# Reshaping a minibinder against a plant FHA domain protein

An arginine sits in a loop between a glycine and a tyrosine, offering a positive charge, a long stem to lean on and a backbone for hydrogen bonding. It marks one edge of our site on an FHA domain-containing protein from the fabids. Neighbouring strands and helices supply the rest.

The target sequence, possibly a single domain: MDLDPEEQDLFSNDQGSAHICFLPIHHFSVLVFTHLLSNLFQKPNGSPFSQSLTVSSLFSHVLRYQQEETKTAILRMEQSAHAYTQRAIASHGAFAVLYGRYSKHYIKKSEVLLGRGTEDTSVDIDLSREGRANKISRRQAIISLDESGCFHLKNVGKFSISVNDKEITHGQSLNLTPSCLIEIRGKPFVFEINQSCVKRHLNRATTKELK

The starting binder, 71 residues in three helices: MSRKDRKKELKKLMKLAIELIALLKEKRGDSKKIRPIFLDILSKLSKKGSKISRILLRAFIAFFFYYFFID

Predicted structure:
Amino acid sequence: MDLDPEEQDLFSNDQGSAHICFLPIHHFSVLVFTHLLSNLFQKPNGSPFSQSLTVSSLFSHVLRYQQEETKTAILRMEQSAHAYTQRAIASHGAFAVLYGRYSKHYIKKSEVLLGRGTEDTSVDIDLSREGRANKISRRQAIISLDESGCFHLKNVGKFSISVNDKEITHGQSLNLTPSCLIEIRGKPFVFEINQSCVKRHLNRATTKELK
Amino acid sequence: MSRKDRKKELKKLMKLAIELIALLKEKRGDSKKIRPIFLDILSKLSKKGSKISRILLRAFIAFFFYYFFID
């Protein structure tokens, strides 16, 4: 029996959403363990040690069951994470957040410079806060919000940057999408956007220009 | 890229996931230890390029924000 897409928003009730916050740890553990077991027991290449086909059959059946529960749990988690993330960004007066291993950066300006801060060079986001970075450019990347409400990442440093495993080199730019993964010299970051806050900011700027 | 290299990378990912699960089970979980492991897993999943890896990547990103934005 399939859920009708229109029936899926019965979890959009704003009452008691705090109850759901702490349930997922056990489900998350099951999701990760089930997926890793699936990948670990995937046959590499026709080594048919067809010993115990019964064990292999039972294992496949359990994984199929857990994969369907995994999909449902992932969808619920995505919905909850979206709501929490939107509120957190808004409550900090920001349009976006860049979240690293050791630092968290709420983006409140339409242009921010990422790099290795020095006495001679000031940056908005100091990438040396992510641990002892080897060669990171003093000016490494610029994250900017354009007039149409899209974020861009431009590489202004010597070394390549990746966004969702797509590499860009010096002088290249690409759009940043919600929940994208940015990697700079082995330093991963997750980037998230509050579109409502972006729209509010742009409307405010447009009204000023018309005056 | 060899089959041994893929198996080695999968074992590294499994070790990280097991370590993450162990830390998440602690009542006084050390968020300074948990967050770097999350991001290392995200980085490894993003590089695998399979449909299953992308589904897991979405789940890990959702859980990452869920866990670290609750306070």

Every structure here is computed, and every verdict on binding is inferred from those models, never measured. Each round makes replacements in the baseline, the best binder so far. Replaced residues belong to the binder, and the partners they touch belong to the target.

## Round 1: p.Leu56Val

Leu56, in helix 3, has no lasting partner. What happens if it loses a carbon?

The variant ranks lower, with no reliable placement on the target. The contacts leave this unexplained.

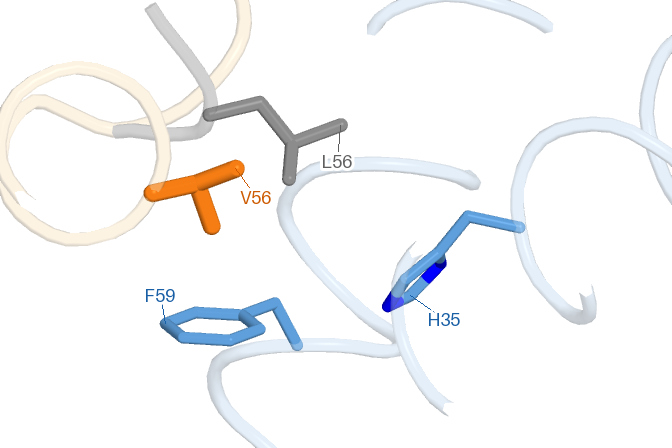
The site of p.Leu56Val with target His35 and Phe59, the old side chain gray, the new orange and target residues blue. The close-ups each come from a single predicted structure, whose polar contacts are dashed; the text counts only contacts that most of the models share.

## Round 2: p.Leu39His and p.Lys47Glu

In helix 2, Leu39 rests on Gly100, Arg101 and Pro188, and Lys47 forms a salt bridge with Glu183. How do histidine and glutamate compare?

Predicted binding is sharply reduced, and the pose is uncertain. A polar ring may suit that snug spot poorly, or two glutamates may repel.

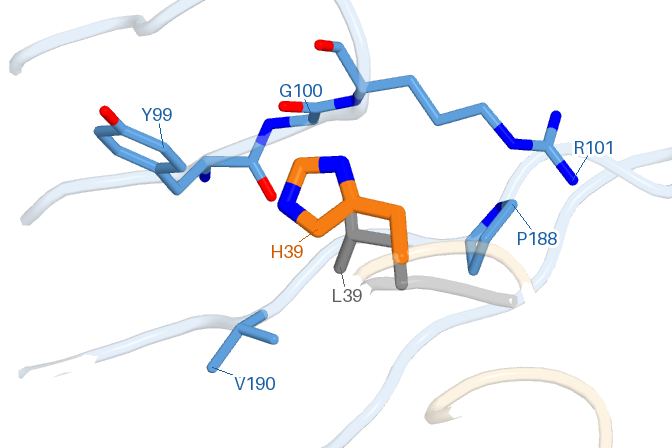
Overlaid on the earlier pose, p.Leu39His lies beside target Gly100, Arg101 and Pro188.

## Round 3: p.Lys25Gln

Lys25, in helix 1, makes no consistent contact. Does its charge matter?

The ranking is essentially unchanged, so the baseline stays. Glutamine finds no partner either, although binder Ile70 now meets target Tyr84.

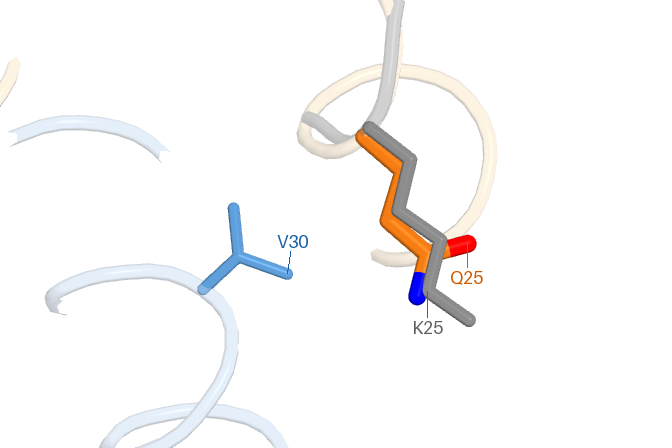
Here p.Lys25Gln appears near target Val30, with the old binder overlaid on the new pose.

## Round 4: p.Arg35Glu and p.Ser53Gly

Arg35, in helix 2, lies against Tyr99 and Arg101 and hydrogen-bonds to the backbone of Gly100 and Arg101. Ser53, in helix 3, has no regular partner. What do a charge reversal and a glycine bring?

This design ranks far lower and cannot be placed with confidence. Glutamate cannot donate arginine's hydrogen bonds, and glycine tends to loosen helices; either could be responsible.

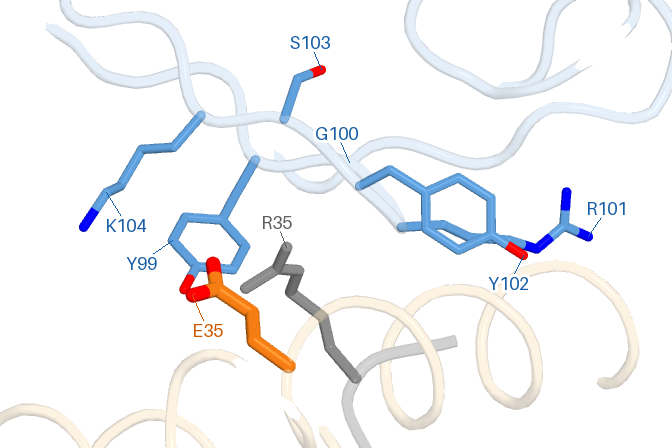
On the earlier pose, p.Arg35Glu is drawn with target Tyr99 through Lys104.

## Round 5: p.Ile21Val and p.Tyr66Leu

Ile21, in helix 1, touches Ser29, while Tyr66, in helix 3, meets Pro24, Ser80, Ala81 and Tyr84. How do smaller side chains fare?

Predicted binding improves, and both enter the baseline. The binder shifts: Val21 meets Leu37, and Leu66 trades Pro24 for Met77. Leucine may fit that largely nonpolar helix face better, though the two effects cannot be separated.

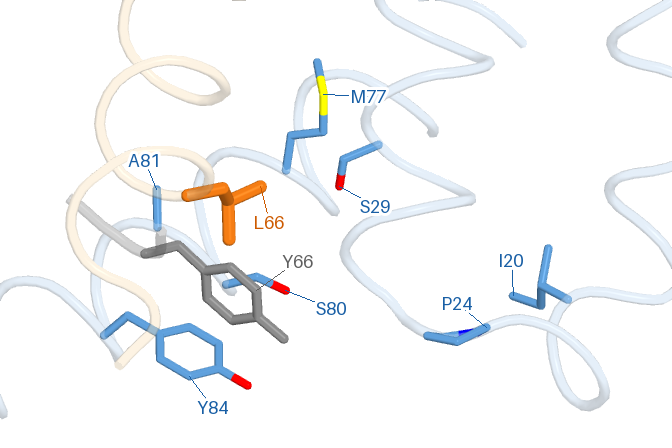
Target Pro24, Met77, Ser80, Ala81 and Tyr84 surround p.Tyr66Leu.

## Round 6: p.Leu24Ala, p.Arg58His and p.Phe64Arg

Leu24, in helix 1, touches Phe33. In helix 3, Arg58 meets Ile74 and pairs with Glu78, and Phe64 covers Tyr99 and Val190. Can all three change together?

The ranking falls steeply, and no dependable pose emerges. Lost bulk, a lost salt bridge and a charge on a hydrophobic patch are all plausible causes.

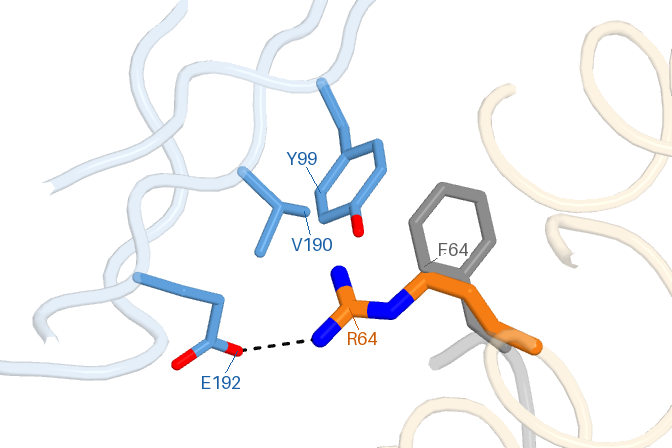
The view of p.Phe64Arg includes target Tyr99, Val190 and Glu192.

## Round 7: p.Ile18Glu and p.Phe63Leu

Ile18, in helix 1, has no steady partner; Phe63, in helix 3, now presses on Ser29, Val30 and Phe33. What follows from adding an acid and removing a ring?

The pair ranks higher and is carried forward. The pose moves, yet neither new residue holds a contact, so the contacts offer no clear explanation.

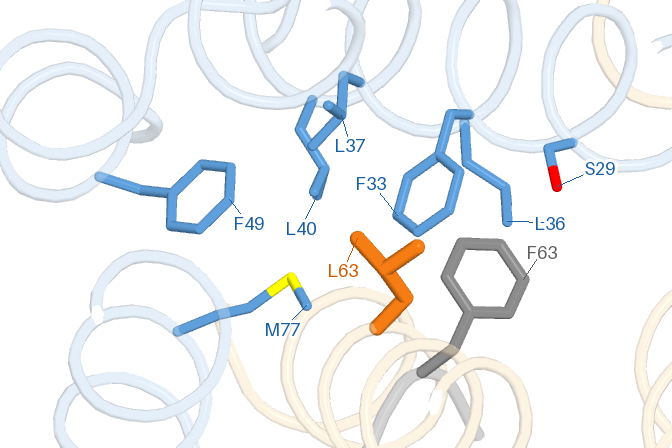
Target Ser29, Phe33, Leu36 and Met77 are shown around p.Phe63Leu.

## Round 8: p.Arg35His and p.Phe65Asn

Arg35 hydrogen-bonds to Tyr99 and the loop backbone. Phe65, in helix 3, spans Ala81, Thr85, Val190 and Glu192. Will shorter polar residues serve?

Predicted binding drops heavily. His35 keeps the Gly100 backbone bond and touches Arg101 but loses Tyr99, while Asn65 reaches only Glu192, with a hydrogen bond. That bond probably cannot repay the packing and bonds surrendered.

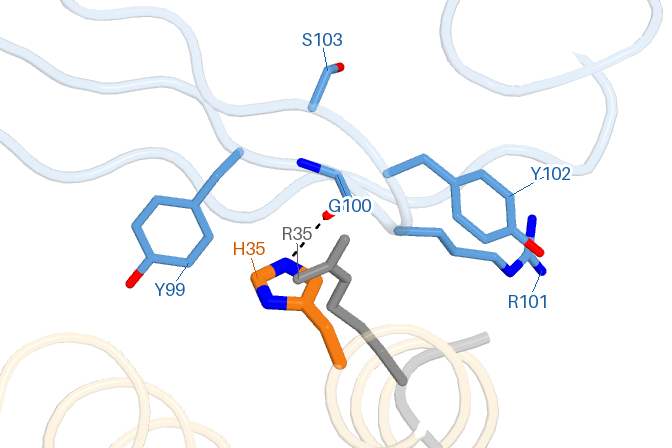
Target Tyr99, Gly100 and Arg101 appear alongside p.Arg35His.

## Round 9: p.Ser43Val, p.Ala59Ser and p.Phe69Ile

Ser43, in helix 2, hydrogen-bonds to Glu183. Ala59, in helix 3, touches Phe33 and Ile74, and Phe69, in the tail, meets Tyr84, Thr85, Ala88 and Tyr99. Where does this mixed exchange lead?

It ranks higher, and all three join the baseline. In a shifted pose, Val43 lies on Glu183 and Pro188, Ser59 hydrogen-bonds to Glu78, and the Ile69 backbone bonds to Lys104. Binder Lys47 gains a salt bridge to Asp165. Together these seem to outweigh several contacts lost by binder Arg35.

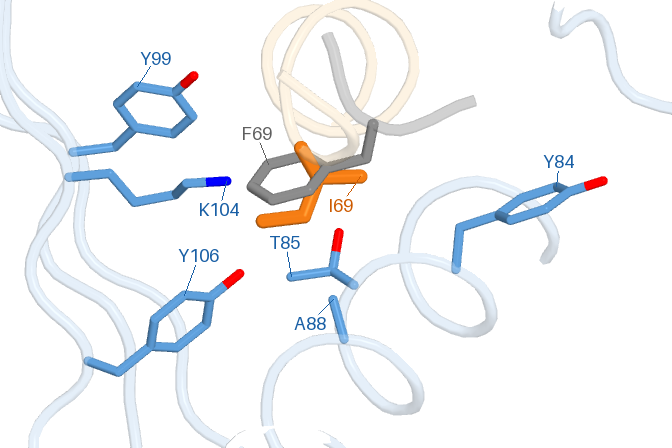
Around p.Phe69Ile are target Tyr84, Thr85, Ala88 and Lys104.

## Round 10: p.Leu56Val

Leu56 now grazes Ser29. What does valine do in this setting?

Predicted binding is improved, and valine stays. The binder moves, seating Val56 on Ser29, and binder Leu24, Lys25 and Ile52 gain Leu40, Asn39 and Phe28 respectively. The same replacement ranked lower in round 1, so its value apparently depends on the surrounding residues and pose.

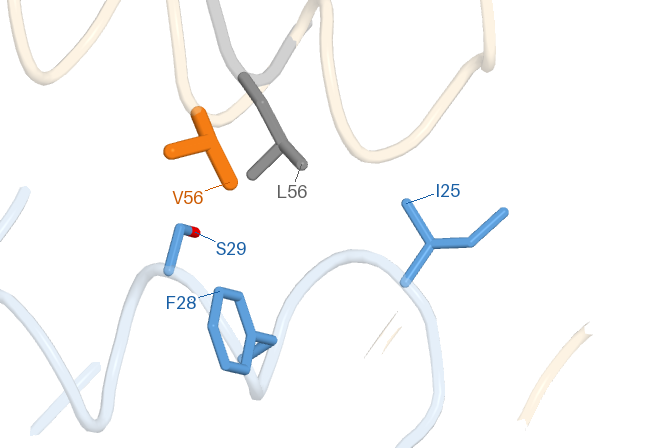
Target Ile25, Phe28 and Ser29 are drawn with p.Leu56Val.

## Round 11: p.Arg28Met

Arg28, in the loop after helix 1, only brushes Asn45. Is its charge dispensable?

The variant ranks much lower. Met28 has no stable partner, the pose shifts, and binder Ile69 loses its bond to Lys104. Local contacts do not account for so large a fall.

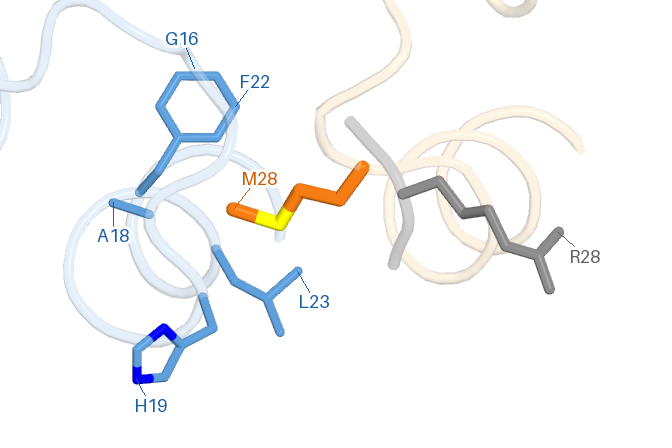
With the old binder overlaid on the new pose, p.Arg28Met appears near target His19, Phe22 and Leu23.

## Round 12: p.Leu39Ile and p.Leu57Phe

Leu39 still rests on Gly100, Arg101 and Pro188, and Leu57, in helix 3, skims Asn164. What do an isomer and a ring change?

Predicted binding is reduced. Ile39 keeps the same partners, and Phe57 hardly reaches Ser179 and Leu181. The binder shifts and its Val56, Ile61 and Phe64 each lose a contact, suggesting a poorer overall fit.

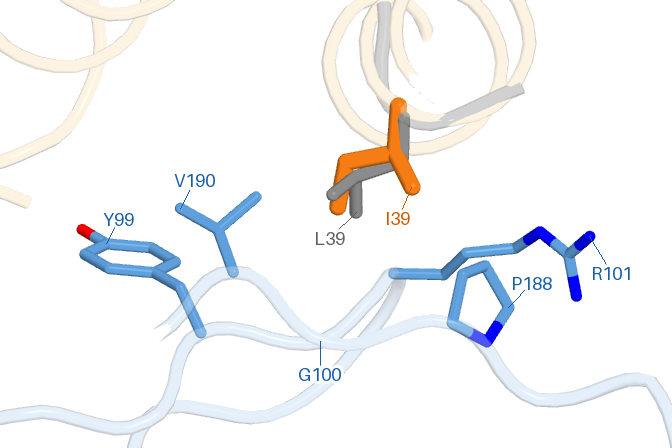
Target Gly100, Arg101 and Pro188 frame p.Leu39Ile.

## Round 13: p.Ser46His and p.Ile52Phe

Ser46, in helix 2, lightly touches Asp165 and Leu181; Ile52, in helix 3, sits on Ile25 and Phe28. Is there room for two rings?

The result ranks far below the baseline. His46 hydrogen-bonds to Asn164, but Phe52 ends up at Asn39 and Leu40, and helix 1 changes partners. The added bulk may disrupt the fit along the target's helix.

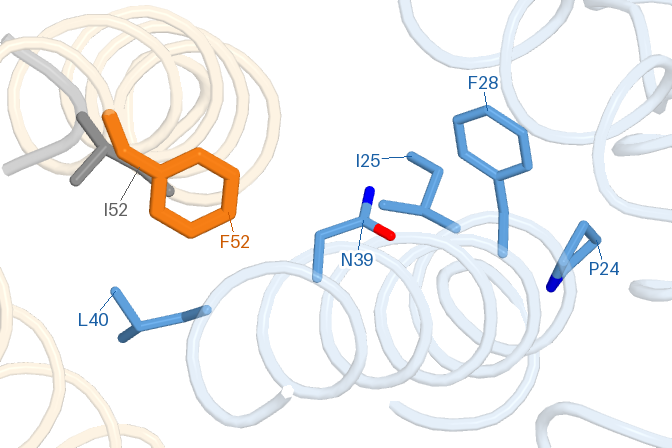
Target Ile25, Phe28, Asn39 and Leu40 accompany p.Ile52Phe.

## Round 14: p.Met14Leu and p.Leu20Phe

In helix 1, Met14 contacts Phe28 and Leu20 contacts Leu36. Are other hydrophobic residues equivalent?

These rank lower. Leu14 only grazes Phe59, Phe20 moves to Phe33, and binder Lys25, Ile52 and Val56 lose contacts. Shape appears to matter as well as hydrophobicity.

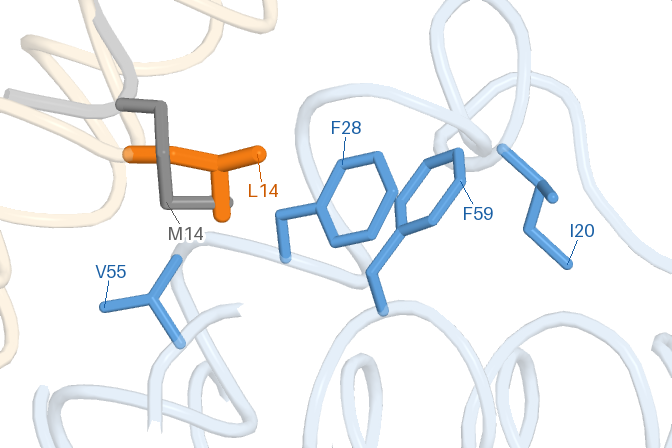
The close-up of p.Met14Leu includes target Phe28 and Phe59.

## Round 15: p.Leu57Phe

Leu57 remains marginally in touch with Asn164. What does phenylalanine do alone?

Predicted binding is about the same, and the baseline stands. Phe57 gains Leu181, perhaps offset by binder Ser59 and Phe60 leaving Phe33. This points to p.Leu39Ile, alone or in combination, as the cost in round 12.

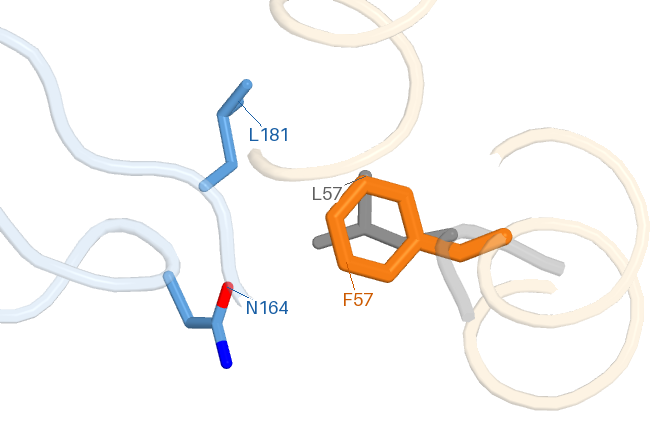
Target Asn164 and Leu181 are shown with p.Leu57Phe.

## Round 16: p.Ser46Met, p.Ile52Arg and p.Ala62Lys

Ser46 skims Asp165 and Leu181, Ile52 sits on Ile25 and Phe28, and Ala62, in helix 3, meets Met77 and Glu78. What comes of lengthening all three?

Predicted binding is greatly reduced. Met46 reaches Asn164, Asp165 and Leu181, and Lys62 touches Glu78 without a salt bridge. Arg52 relocates to Asn39 and Leu40, and helix 1 changes partners, as in round 13. Crowding is a reasonable guess, but no single replacement can be blamed.

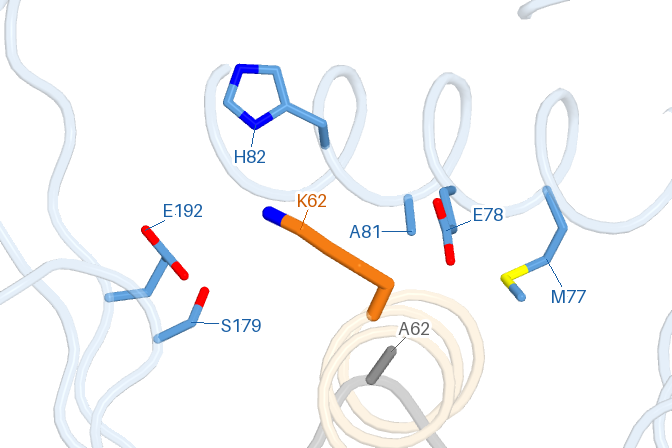
Target Met77, Glu78 and Ala81 lie around p.Ala62Lys.

## What this target wants

The best design comes from round 10. It carries the replacements of rounds 5, 7, 9 and 10, ranks far above the start and has a confidently predicted interface.

Its sequence: MSRKDRKKELKKLMKLAEELVALLKEKRGDSKKIRPIFLDILVKLSKKGSKISRIVLRSFIALFFLYFIID

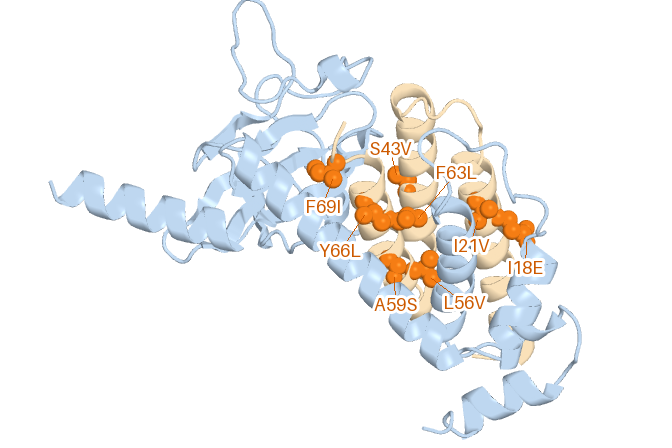
The whole final complex shows the target in pale blue, the binder in pale orange and side chains differing from the start as orange spheres.

The predictions favor a hydrophobic helix 3. Binder Phe64 and Phe65 cover target Tyr99 and Val190, while Leu63 and Leu66 meet target Met77. Compact binder Ile52 and Val56 fit against target Ile25, Phe28 and Ser29, and helix 1 adds nonpolar packing on target Phe28, Leu36 and Leu40.

Polar contacts border this core. Binder Arg35 bonds to the backbone of target Arg101, whose side chain pairs with binder Asp40 and lies against binder Leu39. Binder Lys47 pairs with target Asp165 and Glu183, and binder Ser59 bonds to target Glu78.

The models argue against methionine at binder position 28. More tentatively, since these changes came in groups, they disfavor replacing Arg35 or Leu39, putting polar residues at 64 or 65, and enlarging 46 and 52. They also favor retesting a replacement once the pose has moved.